# Designing a minibinder for a DUF5615 protein

The target is a bacterial DUF5615 domain-containing protein.

Target sequence: MLLDEDSQAKYLVNLLQAAGHDVVTVNLVGLMNRPDSVVLDYARQDQRVLLTRNCDDFHELHQTNPIHSGILAVYQNSDVAKNMSYQLIVKAIANLEAAEYKLNNQFVILNQWNY

Starting binder sequence: LYKAFVKVAESLIDEVKDEDDKKHLKKQLNDLKELVEKDDGSRKSRRYILMMMVSLIPMILHFAKKNVDEKTYEEGAKKLEKLKKIAEKALKNN

Computed backbone of the complex, before any changes:
Amino acid sequence: MLLDEDSQAKYLVNLLQAAGHDVVTVNLVGLMNRPDSVVLDYARQDQRVLLTRNCDDFHELHQTNPIHSGILAVYQNSDVAKNMSYQLIVKAIANLEAAEYKLNNQFVILNQWNY
Amino acid sequence: LYKAFVKVAESLIDEVKDEDDKKHLKKQLNDLKELVEKDDGSRKSRRYILMMMVSLIPMILHFAKKNVDEKTYEEGAKKLEKLKKIAEKALKNN
Repeated sequence: MLLDEDSQAKYLVNLLQAAGHDVVTVNLVGLMNRPDSVVLDYARQDQRVLLTRNCDDFHELHQTNPIHSGILAVYQNSDVAKNMSYQLIVKAIANLEAAEYKLNNQFVILNQWNY
Repeated sequence: LYKAFVKVAESLIDEVKDEDDKKHLKKQLNDLKELVEKDDGSRKSRRYILMMMVSLIPMILHFAKKNVDEKTYEEGAKKLEKLKKIAEKALKNN
């Protein structure tokens, strides 16, 4: 997985790694402060699912070129108390895997998989 | 667009045989309904509702394919795919 700049909190990285995910962050690969198109292109080339909190910008990139290994977008509610915790993000990804949901070329609102 | 989506989605979800899958899909549809009820009319809120509908459609179809008869699935999928394309166009234009 590639974690976008807004999703690369060390605690979340640790939780995803403990769950068995191969995690790379934008910071680790030197893409901090780069345009979102560059970040998504890196994910395409390295065949990684991208995790982001920037739903609008990555959805626009997805509509422009839908070919990628999957985009997992986490919506940030104006009511902070309703936002997904890091544990809920990991759970939603586990639910995607358990359902054998194919992520290729998909823009997924991860909030819908928290069950 | 929203009302048509809910009608087709509810009809297809009601036909899902696995009770856990049905319950989960109903929860996601109800969460979308709550978002619409609390919509403040902003561009951000309206875009999020559209993105939720677009993302929910393939999720519904994924679980429905495993759980409903082929005819029911094909009819529902055809309708939902049309609605998905309309919602995607709305996102591009907004």

All structures and changes in binding described here are computed predictions, and none has been confirmed by measurement.

## Step 1: Met59Ile

How does Met59Ile, in the binder's helix 3, affect the bound state?

Result: Its predicted stability is unaltered. Methionine packs on the target's Trp113 and forms a backbone hydrogen bond to Tyr101. Isoleucine loses the bond but packs on Tyr101, Gln112 and Trp113, so either hydrophobic side chain seems to serve. The starting design remains the parent, the best design so far, on which each mutation is made.

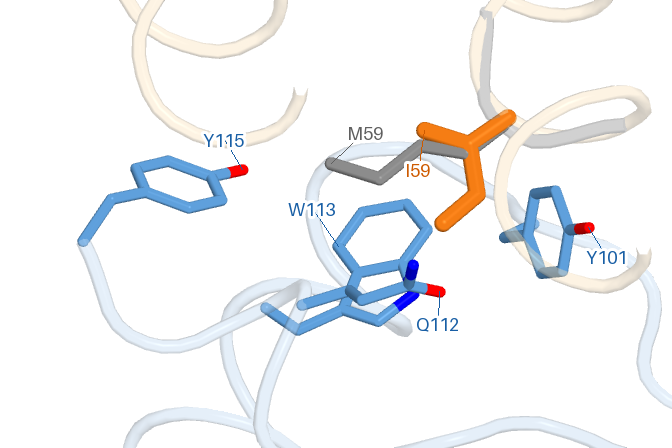
Met59Ile beside the target's Tyr101, Gln112, Trp113 and Tyr115, with the old side chain gray, the new one orange and target residues blue. Only one of the repeated predictions is pictured each time, with dashes for its possible hydrogen bonds; the discussion ignores those that don't recur across predictions.

## Step 2: Leu56Lys

Suppose the parent acquires Leu56Lys, also in helix 3. Which way does binding move?

Result: Downward, by prediction, so leucine stays. Leucine packs on the target's Gln112, whereas lysine makes only a backbone hydrogen bond to it. Contacts with the target's Tyr101, Gln63 and His59 also disappear, suggesting that a charge here unsettles the wider interface.

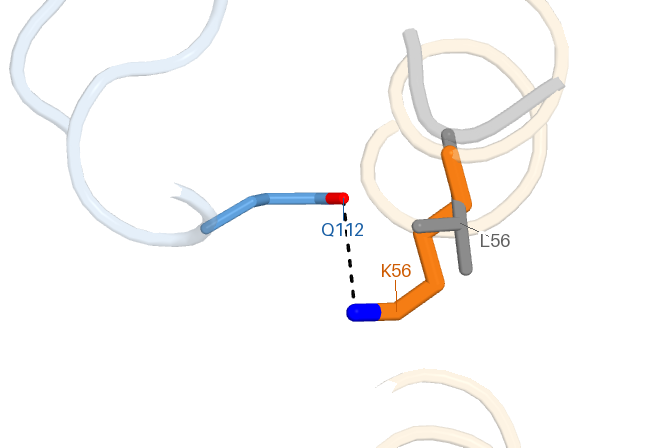
Leu56Lys beside the target's Gln112.

## Step 3: Tyr48Asp

Does binding survive Tyr48Asp, in helix 3, intact?

Result: Yes, it is predicted to hold, and the parent is unchanged. Both residues pack on the target's Tyr75. Aspartate adds a hydrogen bond there, but brings its negative charge near the target's Asp56, which loses its salt bridge to the binder's Arg47. Gains and losses may cancel.

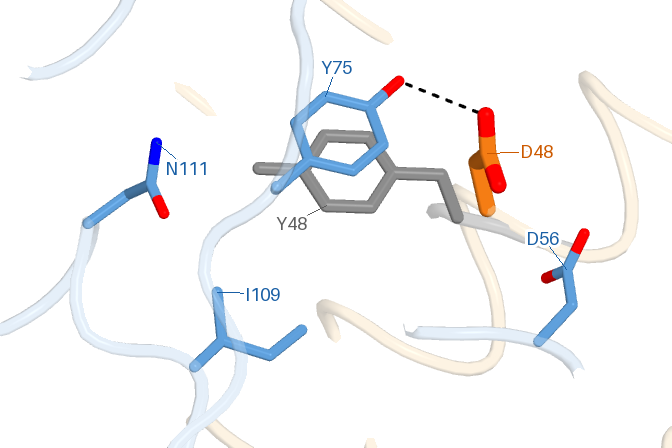
Tyr48Asp with the target's Asp56, Tyr75, Ile109 and Asn111.

## Step 4: His62Phe

If His62Phe is made in helix 3, does binding suffer?

Result: No, it is expected to hold steady, and histidine stays. Both rings pack on the target's Ala99 and Tyr101, but only histidine hydrogen-bonds to the Ala99 backbone. That bond appears dispensable when a ring still fills the space.

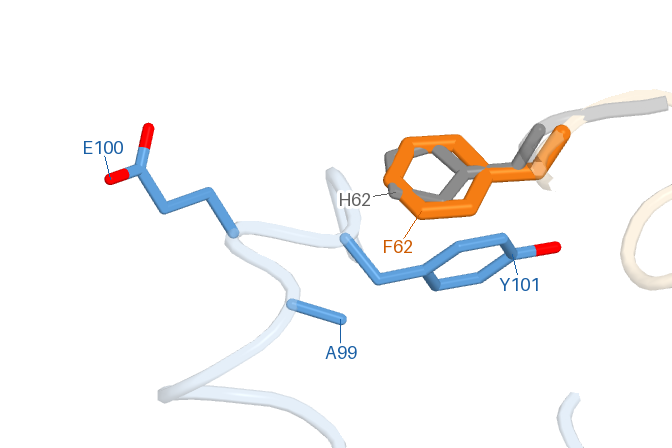
His62Phe with the target's Ala99, Glu100 and Tyr101.

## Step 5: Leu56Pro

How does Leu56Pro affect the thermodynamic favourability of binding?

Result: It falls sharply in the prediction, and the mutation is dropped. Leucine rests against the target's Gln112; with proline, the binder cannot be reliably placed at all. Proline lacks the backbone NH that helical hydrogen bonding needs, so it probably distorts helix 3 where it meets the target.

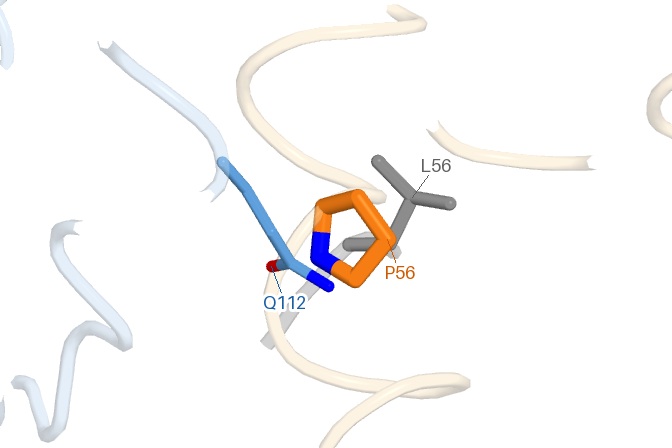
Leu56Pro beside the target's Gln112.

## Step 6: Tyr48Met

Does Tyr48Met give the target a stronger partner than the parent?

Result: Yes, a stronger predicted partner, which becomes the new parent. Tyrosine packs only on the target's Tyr75, while methionine also reaches Ile109. A flexible, nonpolar chain plausibly fits this hydrophobic patch better than a rigid ring or a short, charged aspartate.

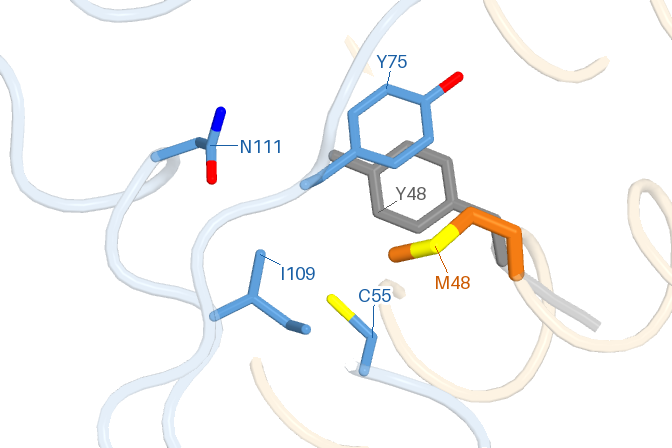
Tyr48Met with the target's Cys55, Tyr75, Ile109 and Asn111.

## Step 7: Lys92Arg

What does Lys92Arg, in helix 4, do to the bound state?

Result: The modelled bound state is about as stable as before, and lysine stays. Each side chain only grazes the target's Gln63, so exchanging one long, positive residue for another has little to act on.

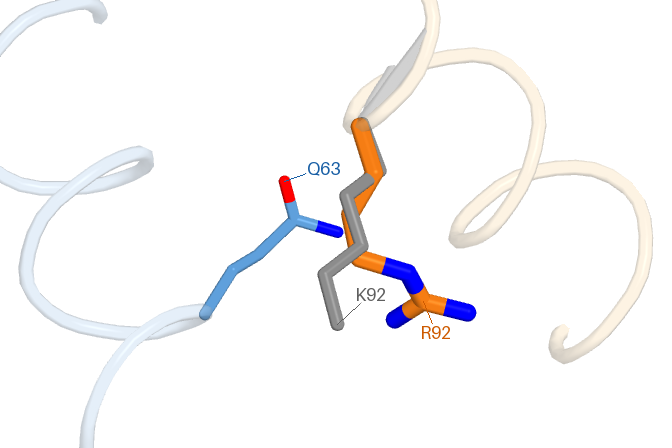
Lys92Arg near the target's Gln63.

## Step 8: Pro58Gly

Imagine the parent with Pro58Gly in helix 3. Where does binding go?

Result: Upward, by prediction, and glycine is carried forward. Proline brushes the target's Tyr101 and Gln106, and glycine only Tyr101. The gains lie elsewhere: the binder's Met48 now packs on the target's Cys55, and its Leu56 forms a backbone hydrogen bond to the target's Gln112. Removing proline may let the helix settle more closely, even though glycine is itself a poor helix former.

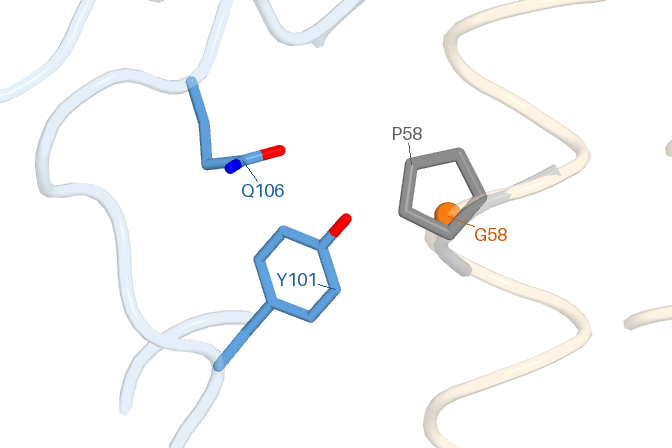
Pro58Gly near the target's Tyr101 and Gln106.

## Step 9: Phe63Tyr

Does binding come through Phe63Tyr, in helix 3, intact?

Result: No, predicted binding weakens, so phenylalanine stays. Phenylalanine packs on the target's Ala99 and Trp113. Tyrosine keeps Trp113 and hydrogen-bonds to Tyr115, but loses Ala99. Accommodating the hydroxyl may shift the ring, costing more than the new bond repays.

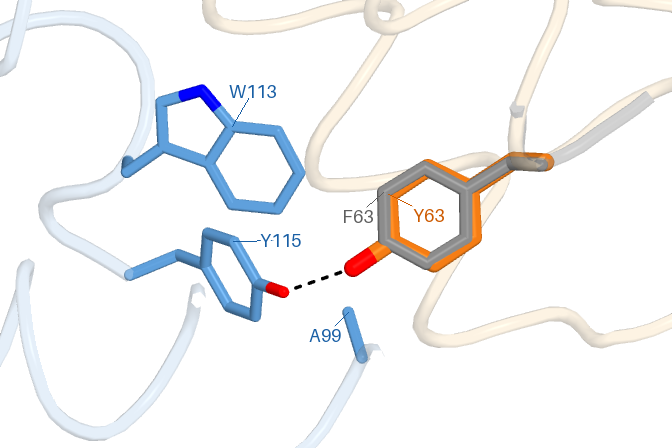
Phe63Tyr with the target's Ala99, Trp113 and Tyr115.

## Step 10: Asp39Ser

Would binding suffer from Asp39Ser, in the loop between helices 2 and 3?

Result: No, it is predicted to improve, and this design becomes the parent. Neither residue makes a lasting contact with the target, so the contacts do not explain the gain. Altered loop shape or the removal of a negative charge could contribute.

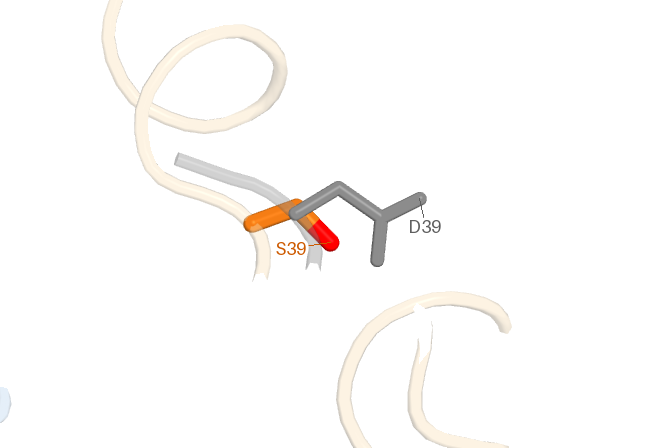
Asp39Ser, with no target residue close enough to be drawn.

## Step 11: Lys66Arg

What happens to the favourability of binding with Lys66Arg, in helix 3?

Result: It is essentially unaffected in the prediction, and lysine stays. Lysine hydrogen-bonds to the backbone of the target's Ala99, which arginine merely skims. That bond probably contributes little.

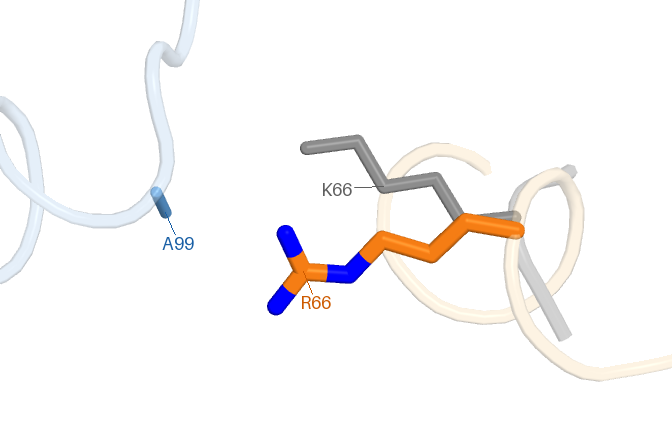
Lys66Arg near the target's Ala99.

## Step 12: Ser55Trp

Is the binder a stronger partner with Ser55Trp in helix 3?

Result: No, it is predicted to be far weaker, and serine stays. Serine packs on the target's Ile109 and hydrogen-bonds both to that residue's backbone and to Gln112. With tryptophan, no dependable bound arrangement emerges. The large ring probably cannot fit where a small hydroxyl nestles against the target's strand.

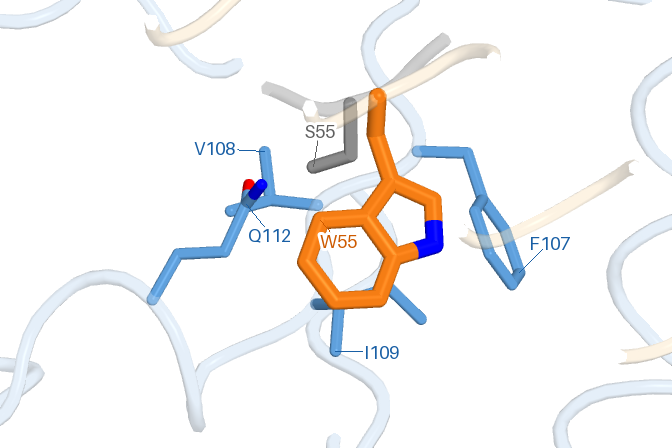
Ser55Trp with the target's Phe107, Val108, Ile109 and Gln112.

## Step 13: Met48Tyr

How does the bound state respond to Met48Tyr, which restores the starting residue?

Result: It is predicted to be destabilised, so methionine stays. Both residues pack on the target's Tyr75 and Ile109 here, but tyrosine misses Cys55, and the binder's Leu35 loses its contact with the target's Tyr75. Added contacts with the target's Gln112 apparently do not compensate. This supports the idea that methionine fits the patch better.

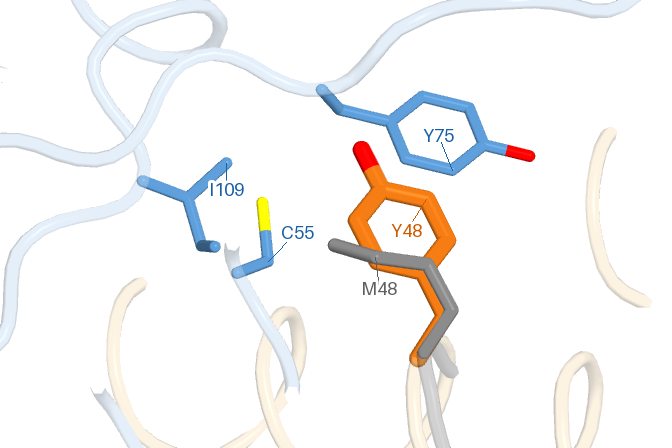
Met48Tyr with the target's Cys55, Tyr75 and Ile109.

## Step 14: Glu88Leu

If the parent takes on Glu88Leu, in helix 4, which way does binding move?

Result: Probably nowhere; the prediction is flat, and glutamate stays. Both residues form a backbone hydrogen bond to the target's Gln63, an interaction that needs no particular side chain.

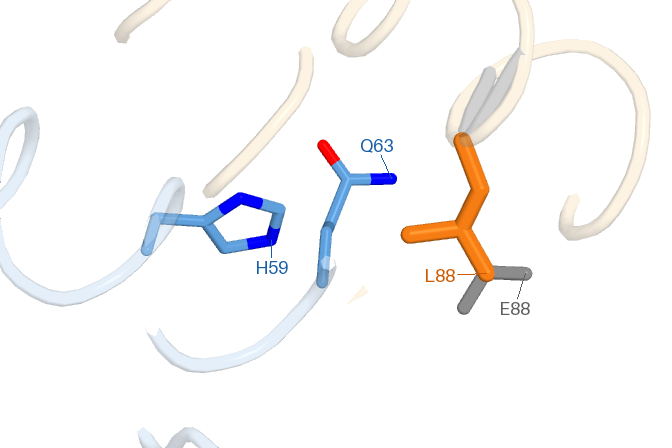
Glu88Leu near the target's His59 and Gln63.

## Step 15: Glu88Asp

Does binding survive Glu88Asp intact?

Result: Yes, intact as modelled, and the parent is unchanged. The shorter acid keeps the backbone hydrogen bond to the target's Gln63. Taken with leucine, this suggests that neither charge nor length matters much here.

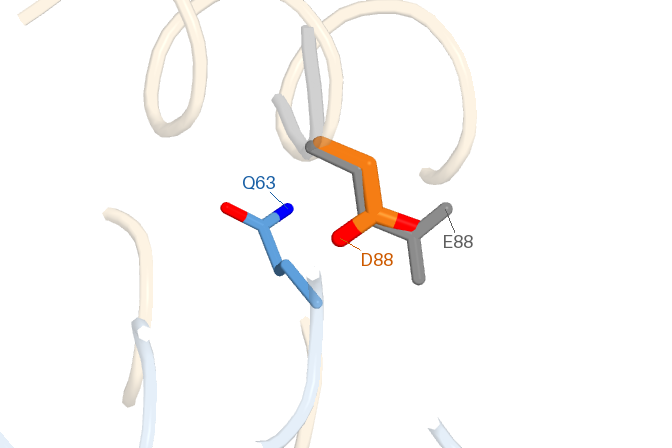
Glu88Asp near the target's Gln63.

## Step 16: His24Phe

If His24Phe is made in helix 2, does binding suffer?

Result: Yes, predicted binding suffers badly, and histidine stays. Either ring packs on the target's Tyr115, but with phenylalanine the binder's Met59 loses that same tyrosine, and its Leu56 loses both packing and hydrogen bonding to the target's Gln112. The larger, nonpolar ring may push this stretch of the target away from helix 3.

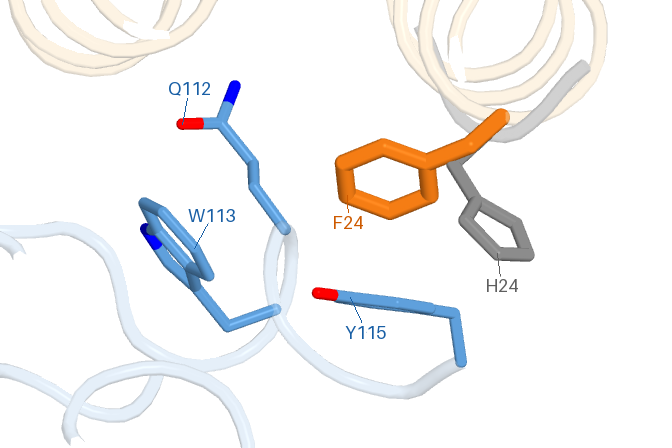
His24Phe with the target's Gln112, Trp113 and Tyr115.

## Step 17: Glu34Met

How does Glu34Met, in helix 2, affect the favourability of binding?

Result: The computed favourability is about the same, and glutamate stays. Glutamate forms a salt bridge with the target's Lys82, while methionine finds no stable contact. The bridge may be worth little because water competes for both charges.

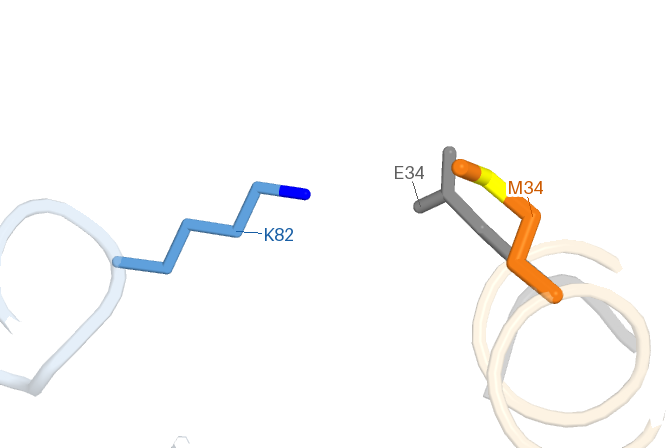
Glu34Met near the target's Lys82.

## Step 18: His62Phe

Does His62Phe, tried on the present parent, give the target a stronger partner?

Result: No, an equivalent one by prediction, so histidine stays. Phenylalanine keeps the packing on the target's Tyr101 and trades the hydrogen bond to Ala99 for packing against it, while the binder's Phe63 loses touch with that alanine. The exchange again appears even.

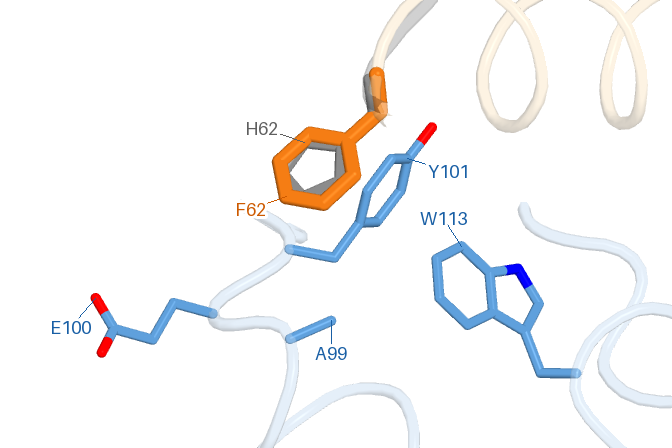
His62Phe with the target's Ala99, Glu100, Tyr101 and Trp113.

## Step 19: Gln28Tyr

What is the impact of Gln28Tyr, in helix 2, on the bound state?

Result: Its predicted stability is unaltered, and glutamine stays. Both residues pack on the target's Gln112. Tyrosine also packs on Tyr115 and hydrogen-bonds to Asn114 and to the backbone of both Asn114 and Tyr115. These extra contacts bring no clear gain, perhaps because pinning down the end of the target's chain carries its own cost.

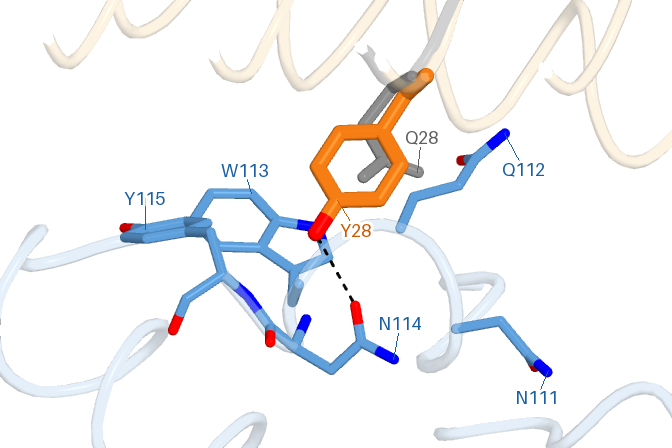
Gln28Tyr with the target's Asn111, Gln112, Trp113, Asn114 and Tyr115.

## What the target wants from a binder

The best design combines Tyr48Met, Pro58Gly and Asp39Ser, and is predicted to bind far better than the starting design, with a confidently modelled interface.

Final binder sequence: LYKAFVKVAESLIDEVKDEDDKKHLKKQLNDLKELVEKSDGSRKSRRMILMMMVSLIGMILHFAKKNVDEKTYEEGAKKLEKLKKIAEKALKNN

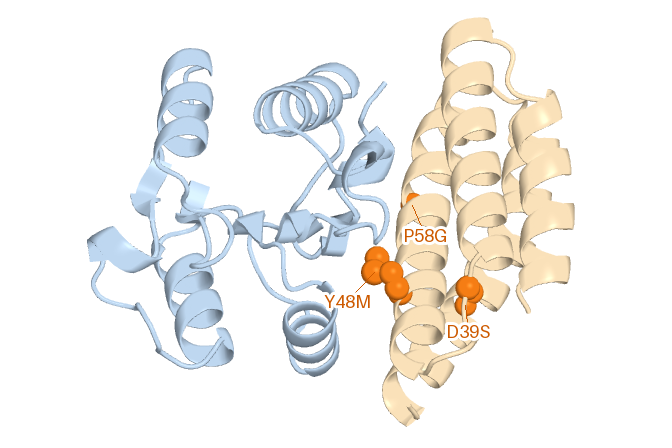
The final complex, with the target pale blue, the binder pale orange and side chains that differ from the start as orange spheres.

Helix 3 carries most of the interface. The predictions favor flexible, nonpolar methionine at binder position 48, against the target's Cys55, Tyr75 and Ile109; small, hydrogen-bonding serine at 55, against Ile109 and Gln112; leucine at 56, on Gln112; and phenylalanine at 63, against Ala99 and Trp113. The binder's Arg47, Met51 and Met52 also make contacts, but their importance is untested. Beyond this helix, the predictions favor histidine at 24, beside the target's Tyr115, and serine in the loop at 39.

Binder positions 28, 34, 59, 62, 66, 88 and 92 tolerate the substitutions tried. The predictions argue against proline at 56 or 58, lysine at 56, great bulk at 55, tyrosine at 48 or 63, and phenylalanine at 24. Overall, they favor a close fit along helix 3 over additional hydrogen bonds around its edges.